# Designing a helical binder against a two-helix membrane-type protein

The residue to look at first is a tryptophan. It sits on a greasy, helical face of the target, and its broad, flat ring gives a binder a lot of surface to lean on. The target is a 2TM domain-containing protein from Archaea, and the binder is a 64-residue minibinder. The poses and the changes in binding below all come from computation, not from the bench, and any of them may turn out to be mistaken.

Target sequence: MDDDQALRDRAYRIAEEKTGFYIHLAAFLFVNAGLWALWYFTSPDSFPWPVFVTGFWGFGLLMHGAGAFFGGRYTEALAEKEYRRLKEGRKP

Starting binder: PPALAPLLPPLAAAAIVREVARRNAGNGPRGERVEAIAKPILEVLDIHIEIQLERIRRRLRRHQ

Structure prediction before any mutation:
């Protein structure tokens, strides 16, 4: 069993996921600001088509962020609470 | 393919930006302003797409 390597892999994935999310967020914000500016300068009286890009891409970004920041910690916290309940509250 | 799904929004945005810039080319100061906005957006999209492609390549290498 290589527990040290497994811990290293998990830490590396978490750091990579967070870094990737921040890059993704920066690109999302920059591109969307540009799209809304383009809509404003070309056809401000027409339907705001950038809302589709903002919505679909924004939802994907939210899923990415949820996975990067909450997925592992939330699951681990719930498992730890249940483990404590079993250990403390139940004796055969 | 689900591995390519993260590329769809950036590719669609790039196509839209190129079309908007093309439609406004030669419209004087408005066209120049549109191109000035479009160029950095396309550069950022290009970088973002390349980053996503590199992640896919790394995953494929790990499976080989």
């Amino acid at each position: 069993m290589d527990d040290d390597q497994a811990l290293r892999d998990r830490a590396y994935r978490i750091a990579e996921e967070k870094t990737g999310f921040y890059i993704h967020l920066a690109a999302f914000l920059f591109v969307n600001a540009g799209l809304w500016a383009l809509w404003y300068f070309t056809s401000p009286d027409s339907f705001p088509w950038p809302v589709f890009v903002t919505g679909f891409w924004g939802f994907g970004l939210l899923m990415h962020g949820a996975g990067a920041f909450f997925g592992g910690r939330y699951t681990e916290a719930l498992a730890e609470k249940e483990y404590r309940r079993l250990k403390e509250g139940r004796k055969p | 393919p689900p591995a390519l799904a993260p590329l769809l929004p950036p590719l669609a945005a790039a196509a839209i930006v190129r079309e908007v810039a093309r439609r406004n080319a030669g419209n004087g100061p408005r066209g120049e302003r549109v191109e000035a906005i479009a160029k950095p957006i396309l550069e950022v999209l290009d970088i973002h797409i390349e980053i996503q492609l590199e992640r896919i390549r790394r995953r494929l290498r790990r499976h080989q």

That tryptophan is the target's Trp57. Around it lie Ala27, Phe30, Val31, Gly34, Leu38, Phe41 and Trp49, with His24 toward one edge. The binder covers them with two helices. On helix 1, Pro9 and Pro10 rest on Trp57, Val17 meets Leu38, and Ile16 and Val20 meet Trp49. On helix 2, Arg33 and Ile37 reach Phe41, Ile37 also touches Leu38, Ile41 covers Val31 and Gly34, Val44 sits against Ala27 and Phe30, Leu45 touches Val31 and Trp57, and His48 lies by His24 and Ala27. Farther along, Arg55 and Arg58 both engage the target's Glu16.

Each step below mutates the best design so far, which I call the parent.

## Step 1: I41R

The mutation is I41R, in the middle of binder helix 2. Predicted affinity increases strongly, so Arg41 joins the parent.

Ile41 touches Val31 and Gly34 on the target. Arg41 keeps both, adds Phe30, and its side chain hydrogen-bonds to the backbone of Phe30. Nearby, Pro9 picks up Phe56 and Val44 picks up Val31. The likely reason is that arginine is long enough to stay in contact with the greasy surface while its charged end finds a polar partner, which isoleucine cannot do.

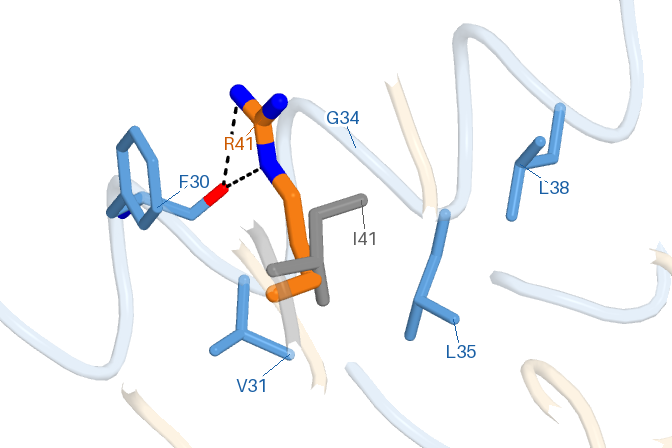
Close-up of I41R, with the old side chain in gray, the new one in orange, and target residues Phe30, Val31, Gly34, Leu35 and Leu38 in blue. Dashes in these pictures mark polar contacts in a single prediction; the text counts only contacts that most of the models share.

## Step 2: R41L + Q52E + L53R

These three mutations on helix 2 go in together, and predicted affinity decreases sharply. The parent stays as it is.

Leu41 still covers Phe30, Val31 and Gly34 and even adds Leu38, but the hydrogen bond to Phe30's backbone is gone. Residue 52 only grazes the target's His24, as Gln or as Glu, and residue 53 has no lasting contact either way. Contacts made by Pro9, Ile37 and Val44 also thin out. The lost hydrogen bond is a plausible contributor, but three changes at once leave the blame shared.

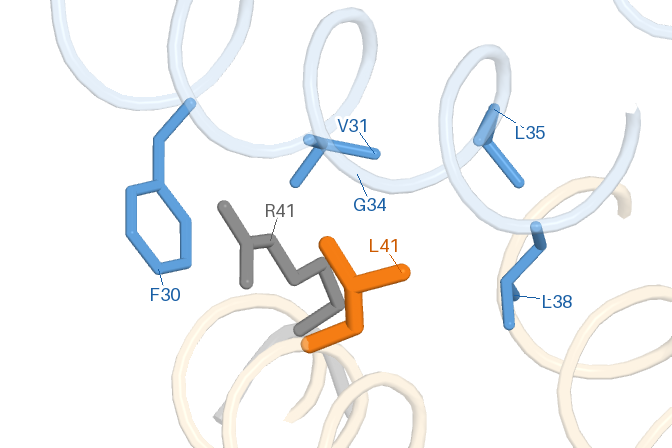
Close-up of R41L, with target residues Phe30, Val31, Gly34, Leu35 and Leu38.

## Step 3: V20I

V20I adds one carbon to a helix 1 side chain. Predicted affinity is essentially unchanged, and the parent keeps Val20.

In the parent, Val20 touches the target's Leu38. Ile20 does the same and also reaches Trp49. Both side chains are greasy and similar in size, which probably explains why the swap matters so little.

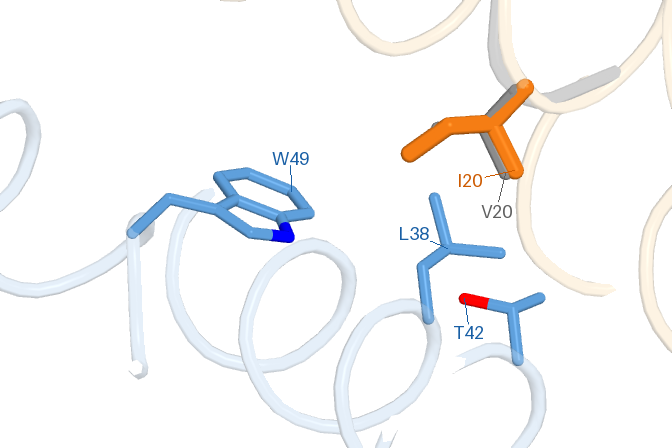
Close-up of V20I, with target residues Leu38, Thr42 and Trp49.

## Step 4: P9R + V17E + R41F + R58S

Two mutations fall on each helix here. Predicted affinity decreases sharply, and the set is dropped.

In the parent, Pro9 rests on Phe56 and Trp57, Val17 on Leu38, and Arg41 on Phe30, Val31 and Gly34 with its backbone hydrogen bond. Arg58 has no lasting contact by this point. The model can't place the mutated binder with any confidence, so there are no new contacts to read. Putting charged Arg9 and Glu17 where proline and valine met greasy residues is a reasonable suspect, though the set can't show which mutation does the damage.

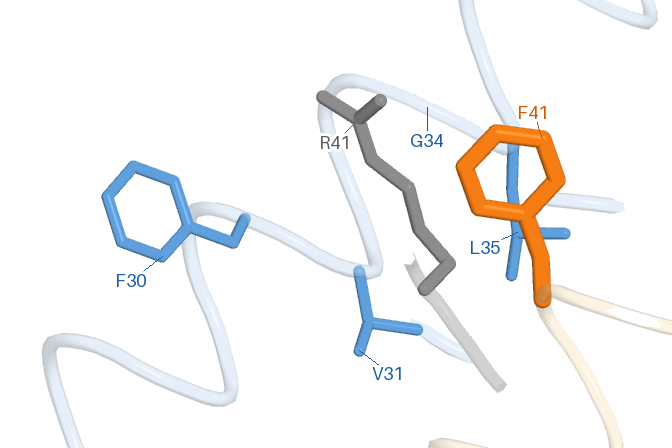
Close-up of R41F, with target residues Phe30, Val31, Gly34 and Leu35.

## Step 5: D46E

D46E lengthens an acidic side chain on helix 2. Predicted affinity holds level, and Asp46 stays.

Neither Asp46 nor Glu46 has a lasting contact with the target, and the charge is the same, so a flat result is unsurprising. The model does show Arg55 of the binder gaining a hydrogen bond to the target's His64, with no visible benefit.

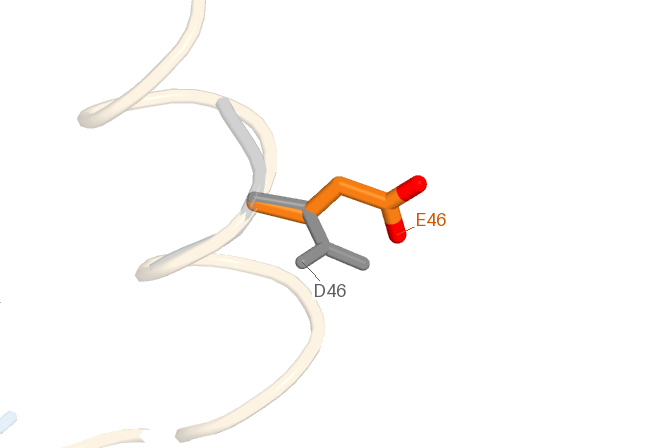
Close-up of D46E, where no target residue is close enough to be drawn.

## Step 6: P40Q

P40Q replaces a helix 2 proline with a polar, flexible side chain. Predicted affinity decreases sharply, and Pro40 stays.

Pro40 sits against the target's Phe30. With Gln40 the model loses its confident placement of the whole binder. A polar side chain is probably a poorer neighbor for that aromatic ring, but one lost contact seems a small cause for so large an effect.

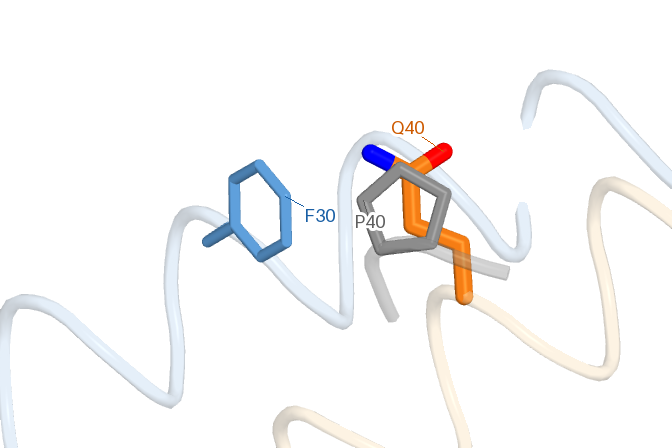
Close-up of P40Q, with target residue Phe30.

## Step 7: K39R + I51R + L53R + H63Q

All four of these mutations are on helix 2. Predicted affinity increases, and the whole set becomes part of the parent.

Only position 51 changes its contacts: Ile51 has nothing lasting, while Arg51 lies against the target's Ile23. Residues 39, 53 and 63 stay clear of the target before and after. Arginine's extra length may be what lets position 51 reach Ile23, but nothing here separates its share from that of the other three.

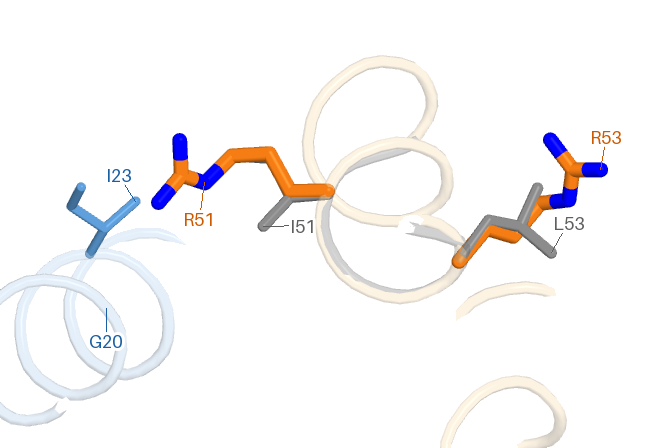
Close-up of I51R and L53R, with target residues Gly20 and Ile23.

## Step 8: V20I on the updated parent

The same V20I swap is now tried on the new background. Again predicted affinity barely moves, and the parent still carries Val20.

Both Val20 and Ile20 touch Leu38 and Trp49 here. Elsewhere, Ala13 gains the target's Leu35 while Val34 loses Leu38. One greasy side chain again seems to stand in for the other.

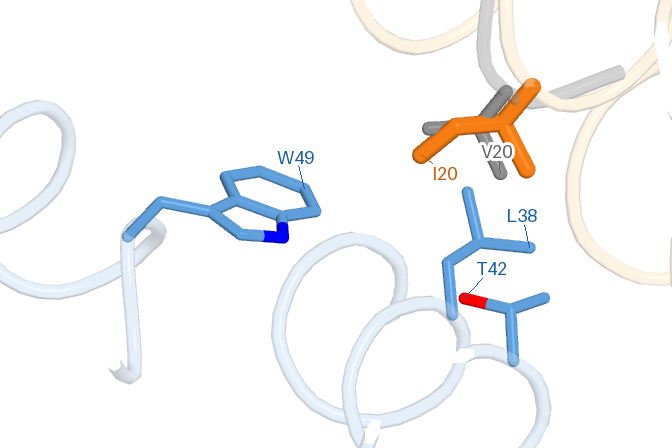
Close-up of V20I, with target residues Leu38, Thr42 and Trp49.

## Step 9: L8I

L8I reshapes a greasy side chain near the start of helix 1. There is no real change in predicted affinity, and Leu8 stays for now.

Neither version has a lasting contact with the target, which fits the quiet result.

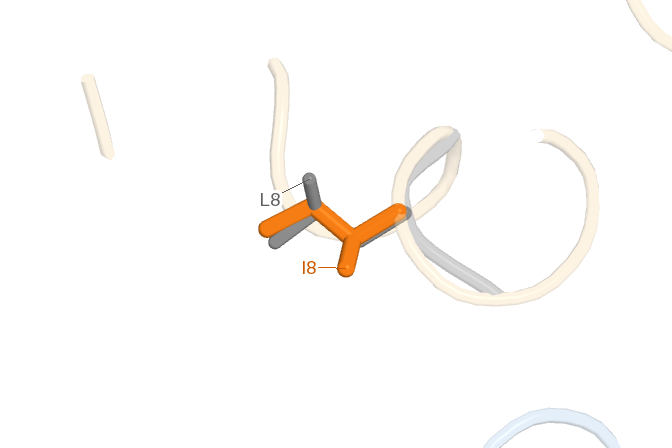
Close-up of L8I, where no target residue is close enough to be drawn.

## Step 10: P9A + V44I + H48W

This set trims one contact residue and enlarges two. Predicted affinity decreases sharply, and the parent stands.

Pro9 covers Phe56 and Trp57, Val44 covers Ala27, Phe30 and Val31, and His48 touches His24, Ala27 and Trp57. Once all three change, the binder has no reliable placement. The added bulk at 44 and 48 may not fit, but the set doesn't isolate it.

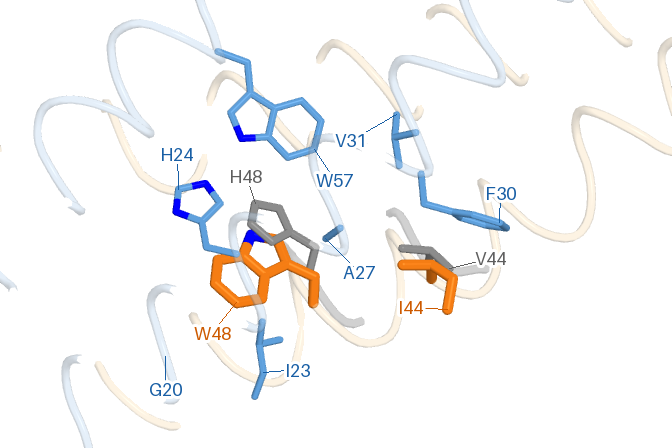
Close-up of H48W and V44I, with target residues Gly20, Ile23, His24, Ala27, Phe30, Val31 and Trp57.

## Step 11: A13I + N24F + R30Y + H48Y

Four larger or more aromatic side chains arrive together. The result is a steep decrease in predicted affinity, and none is kept.

In the parent, Ala13 only skims Val31, Leu35, Val53 and Trp57, Asn24 skims Thr42, and Arg30 skims Phe41 and Thr42. His48 has the firmer contacts, with His24, Ala27 and Trp57. The mutant can't be placed reliably. Crowding is a fair guess, since Ala13 has four target residues close by, but any of the four could be at fault.

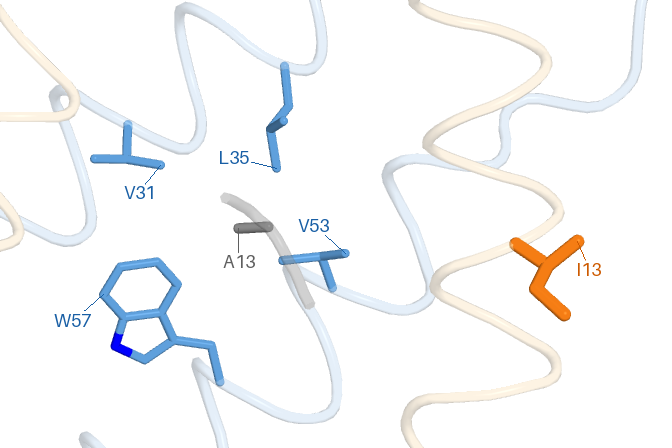
Close-up of A13I, with the variant laid onto the earlier design's pose and target residues Val31, Leu35, Val53 and Trp57.

## Step 12: R41I + V44I + R55I

Three isoleucines go into helix 2. Predicted affinity decreases sharply, and the parent is unchanged.

This time the contacts can be read. Ile41 keeps Val31 and Gly34 but loses Phe30 and the hydrogen bond to its backbone. Ile44 keeps only Phe30, Ile55 loses the target's His64, and Pro40 drifts off Phe30. Isoleucine can't replace arginine's polar contact, which probably hurts at 41, although the other two changes may add to the loss.

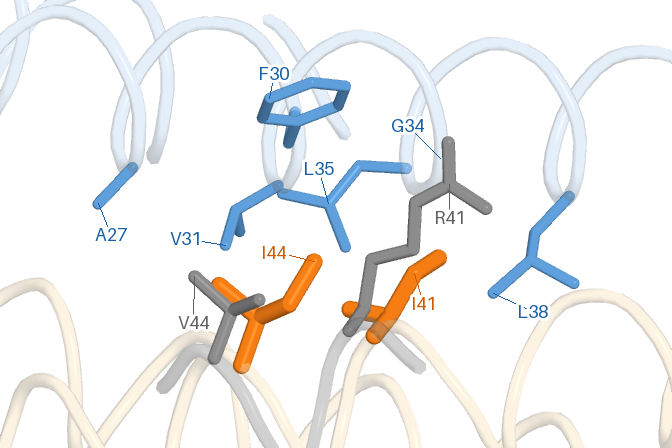
Close-up of R41I and V44I, with target residues Ala27, Phe30, Val31, Gly34, Leu35 and Leu38.

## Step 13: R30N

R30N shortens a side chain near the start of helix 2 and removes its charge. Predicted affinity stays about where it was, and Arg30 remains.

Arg30 only brushes Phe41 and Thr42, while Asn30 hydrogen-bonds to the backbone of Phe41. Both residues are polar, and this spot seems to accept either.

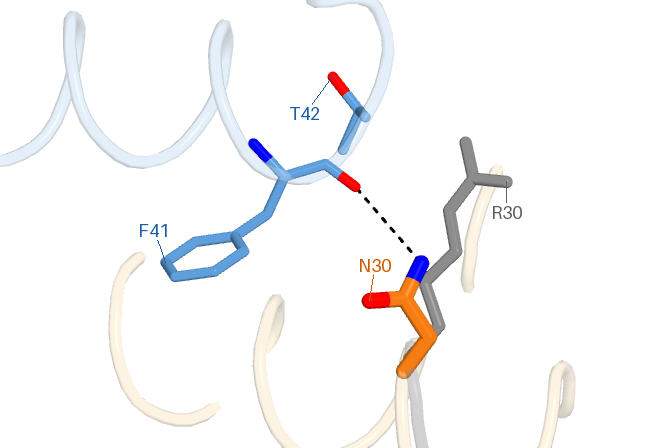
Close-up of R30N, with target residues Phe41 and Thr42.

## Step 14: P10A

P10A is a single small trim on helix 1. Predicted affinity decreases sharply, and Pro10 stays.

Both Pro10 and Ala10 touch Trp57, so the contact list doesn't explain the drop. Alanine is smaller and probably covers less of the tryptophan, but that alone may not account for the size of the effect.

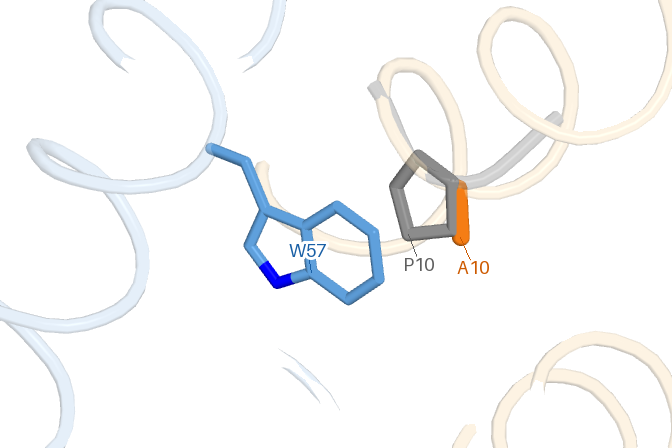
Close-up of P10A, with target residue Trp57.

## Step 15: R41L

Here R41L is tested without companions. Predicted affinity decreases, plainly but less severely than in the earlier set that contained it, and Arg41 stays.

Leu41 touches Phe30, Val31, Gly34 and also Leu38, so it has no shortage of greasy contact. What it lacks is the hydrogen bond to Phe30's backbone, the likeliest reason for the loss. Arg30 gains Thr42, while Val34 loses Leu38 and Ile37 loses Ala37.

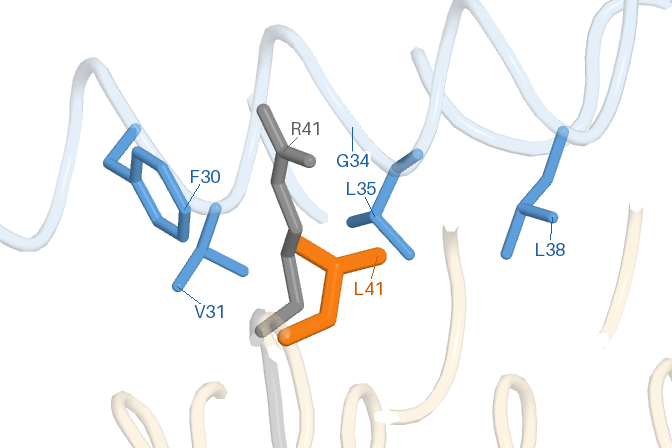
Close-up of R41L, with target residues Phe30, Val31, Gly34, Leu35 and Leu38.

## Step 16: L8I + V20I + R57L

Two familiar mutations return with a new one, R57L on helix 2. Predicted affinity increases, and all three enter the parent.

L8I and V20I each leave this same parent unchanged when tried alone, so the gain comes either from R57L or from the combination. Leu57 has no lasting contact with the target, and neither did Arg57. Ala13 now touches Leu35 and Gln52 touches His24, but the contacts don't really explain the improvement.

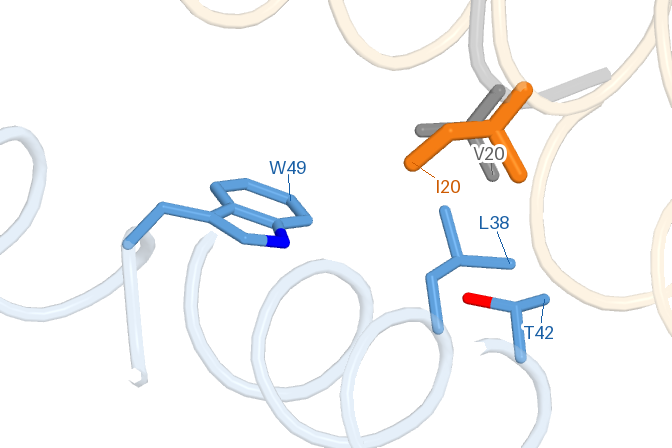
Close-up of V20I, with target residues Leu38, Thr42 and Trp49.

## Step 17: P9V

P9V trades one greasy side chain for another on helix 1. Predicted affinity decreases sharply, and Pro9 stays.

Val9 keeps Phe56 and Trp57 and adds Val53, yet Ala13 loses Leu35 and Gln52 loses His24. Those are small losses beside so large a drop, so the cause remains open. Greasiness alone is evidently not enough at this position.

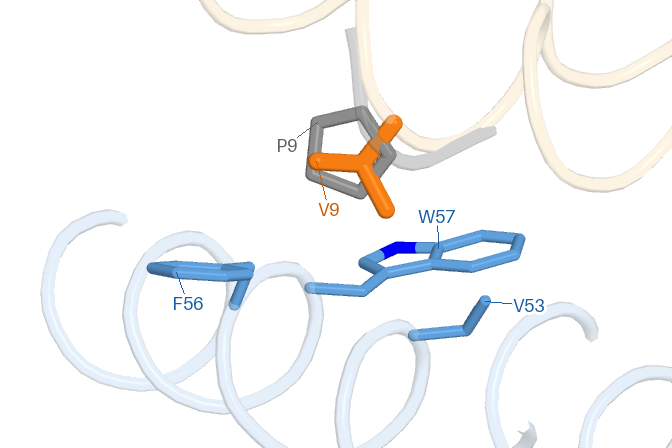
Close-up of P9V, with target residues Val53, Phe56 and Trp57.

## Step 18: N24Q + H48F + Q52L

One mutation is on helix 1 and two are on helix 2. Predicted affinity decreases sharply, and the parent holds.

Asn24 merely skims Thr42, but His48 touches His24, Ala27 and Trp57, and Gln52 touches His24. The mutant has no dependable placement. Losing polar side chains beside the target's His24 may matter, though the set can't settle it.

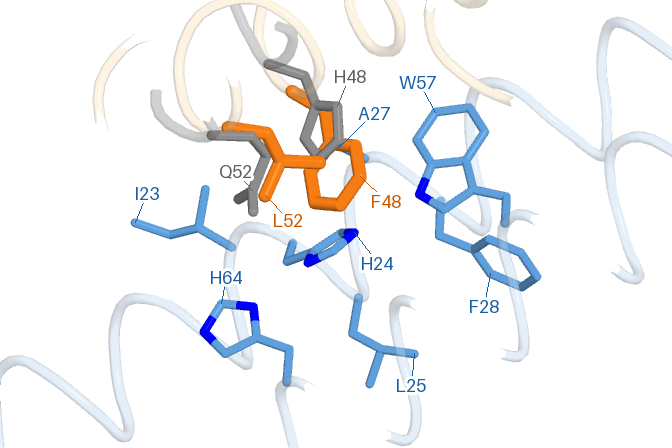
Close-up of H48F and Q52L, with the variant laid onto the earlier design's pose and target residues Ile23, His24, Leu25, Ala27, Phe28, Trp57 and His64.

## Where the design ends up

The best design is the parent from step 16. It carries L8I, V20I, K39R, I41R, I51R, L53R, R57L and H63Q, and its predicted affinity is far above that of the start.

Final binder: PPALAPLIPPLAAAAIVREIARRNAGNGPRGERVEAIARPRLEVLDIHIERQRERILRRLRRQQ

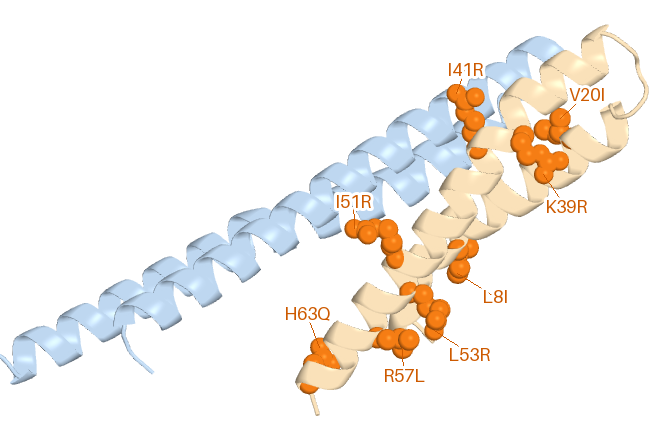
The whole final complex, with the target in pale blue, the binder in pale orange, and the side chains that differ from the start as orange spheres.

## What this target wants from a binder

The predictions favor a mostly greasy two-helix face with a few well-placed polar side chains. The clearest case is position 41, beside Phe30, Val31 and Gly34. Arginine beats isoleucine and leucine in single swaps, and every set that removes it also loses. The side chain needed there is long, with a polar end that can reach Phe30's backbone.

Prolines 9, 10 and 40 are best left alone. Val9, Ala10 and Gln40 each cause a large predicted loss alone, even where the contacts to Trp57 survive.

Position 20 needs a greasy side chain against Leu38 and Trp49, and valine or isoleucine will do. Position 30 accepts arginine or asparagine. Arg51, against Ile23, and Leu57, which touches nothing on the target, both arrive in winning sets, so their individual value is likely but unproven.

Other warnings are softer. Trp, Tyr and Phe at position 48 all appear in failing sets, as do Ile at 13 and 44, Glu at 17, and Glu or Leu at 52. Until they are tested singly, the safer course is to keep His48, Ala13, Val44, Val17 and Gln52, and to avoid adding bulk or charge to the greasy center of the interface.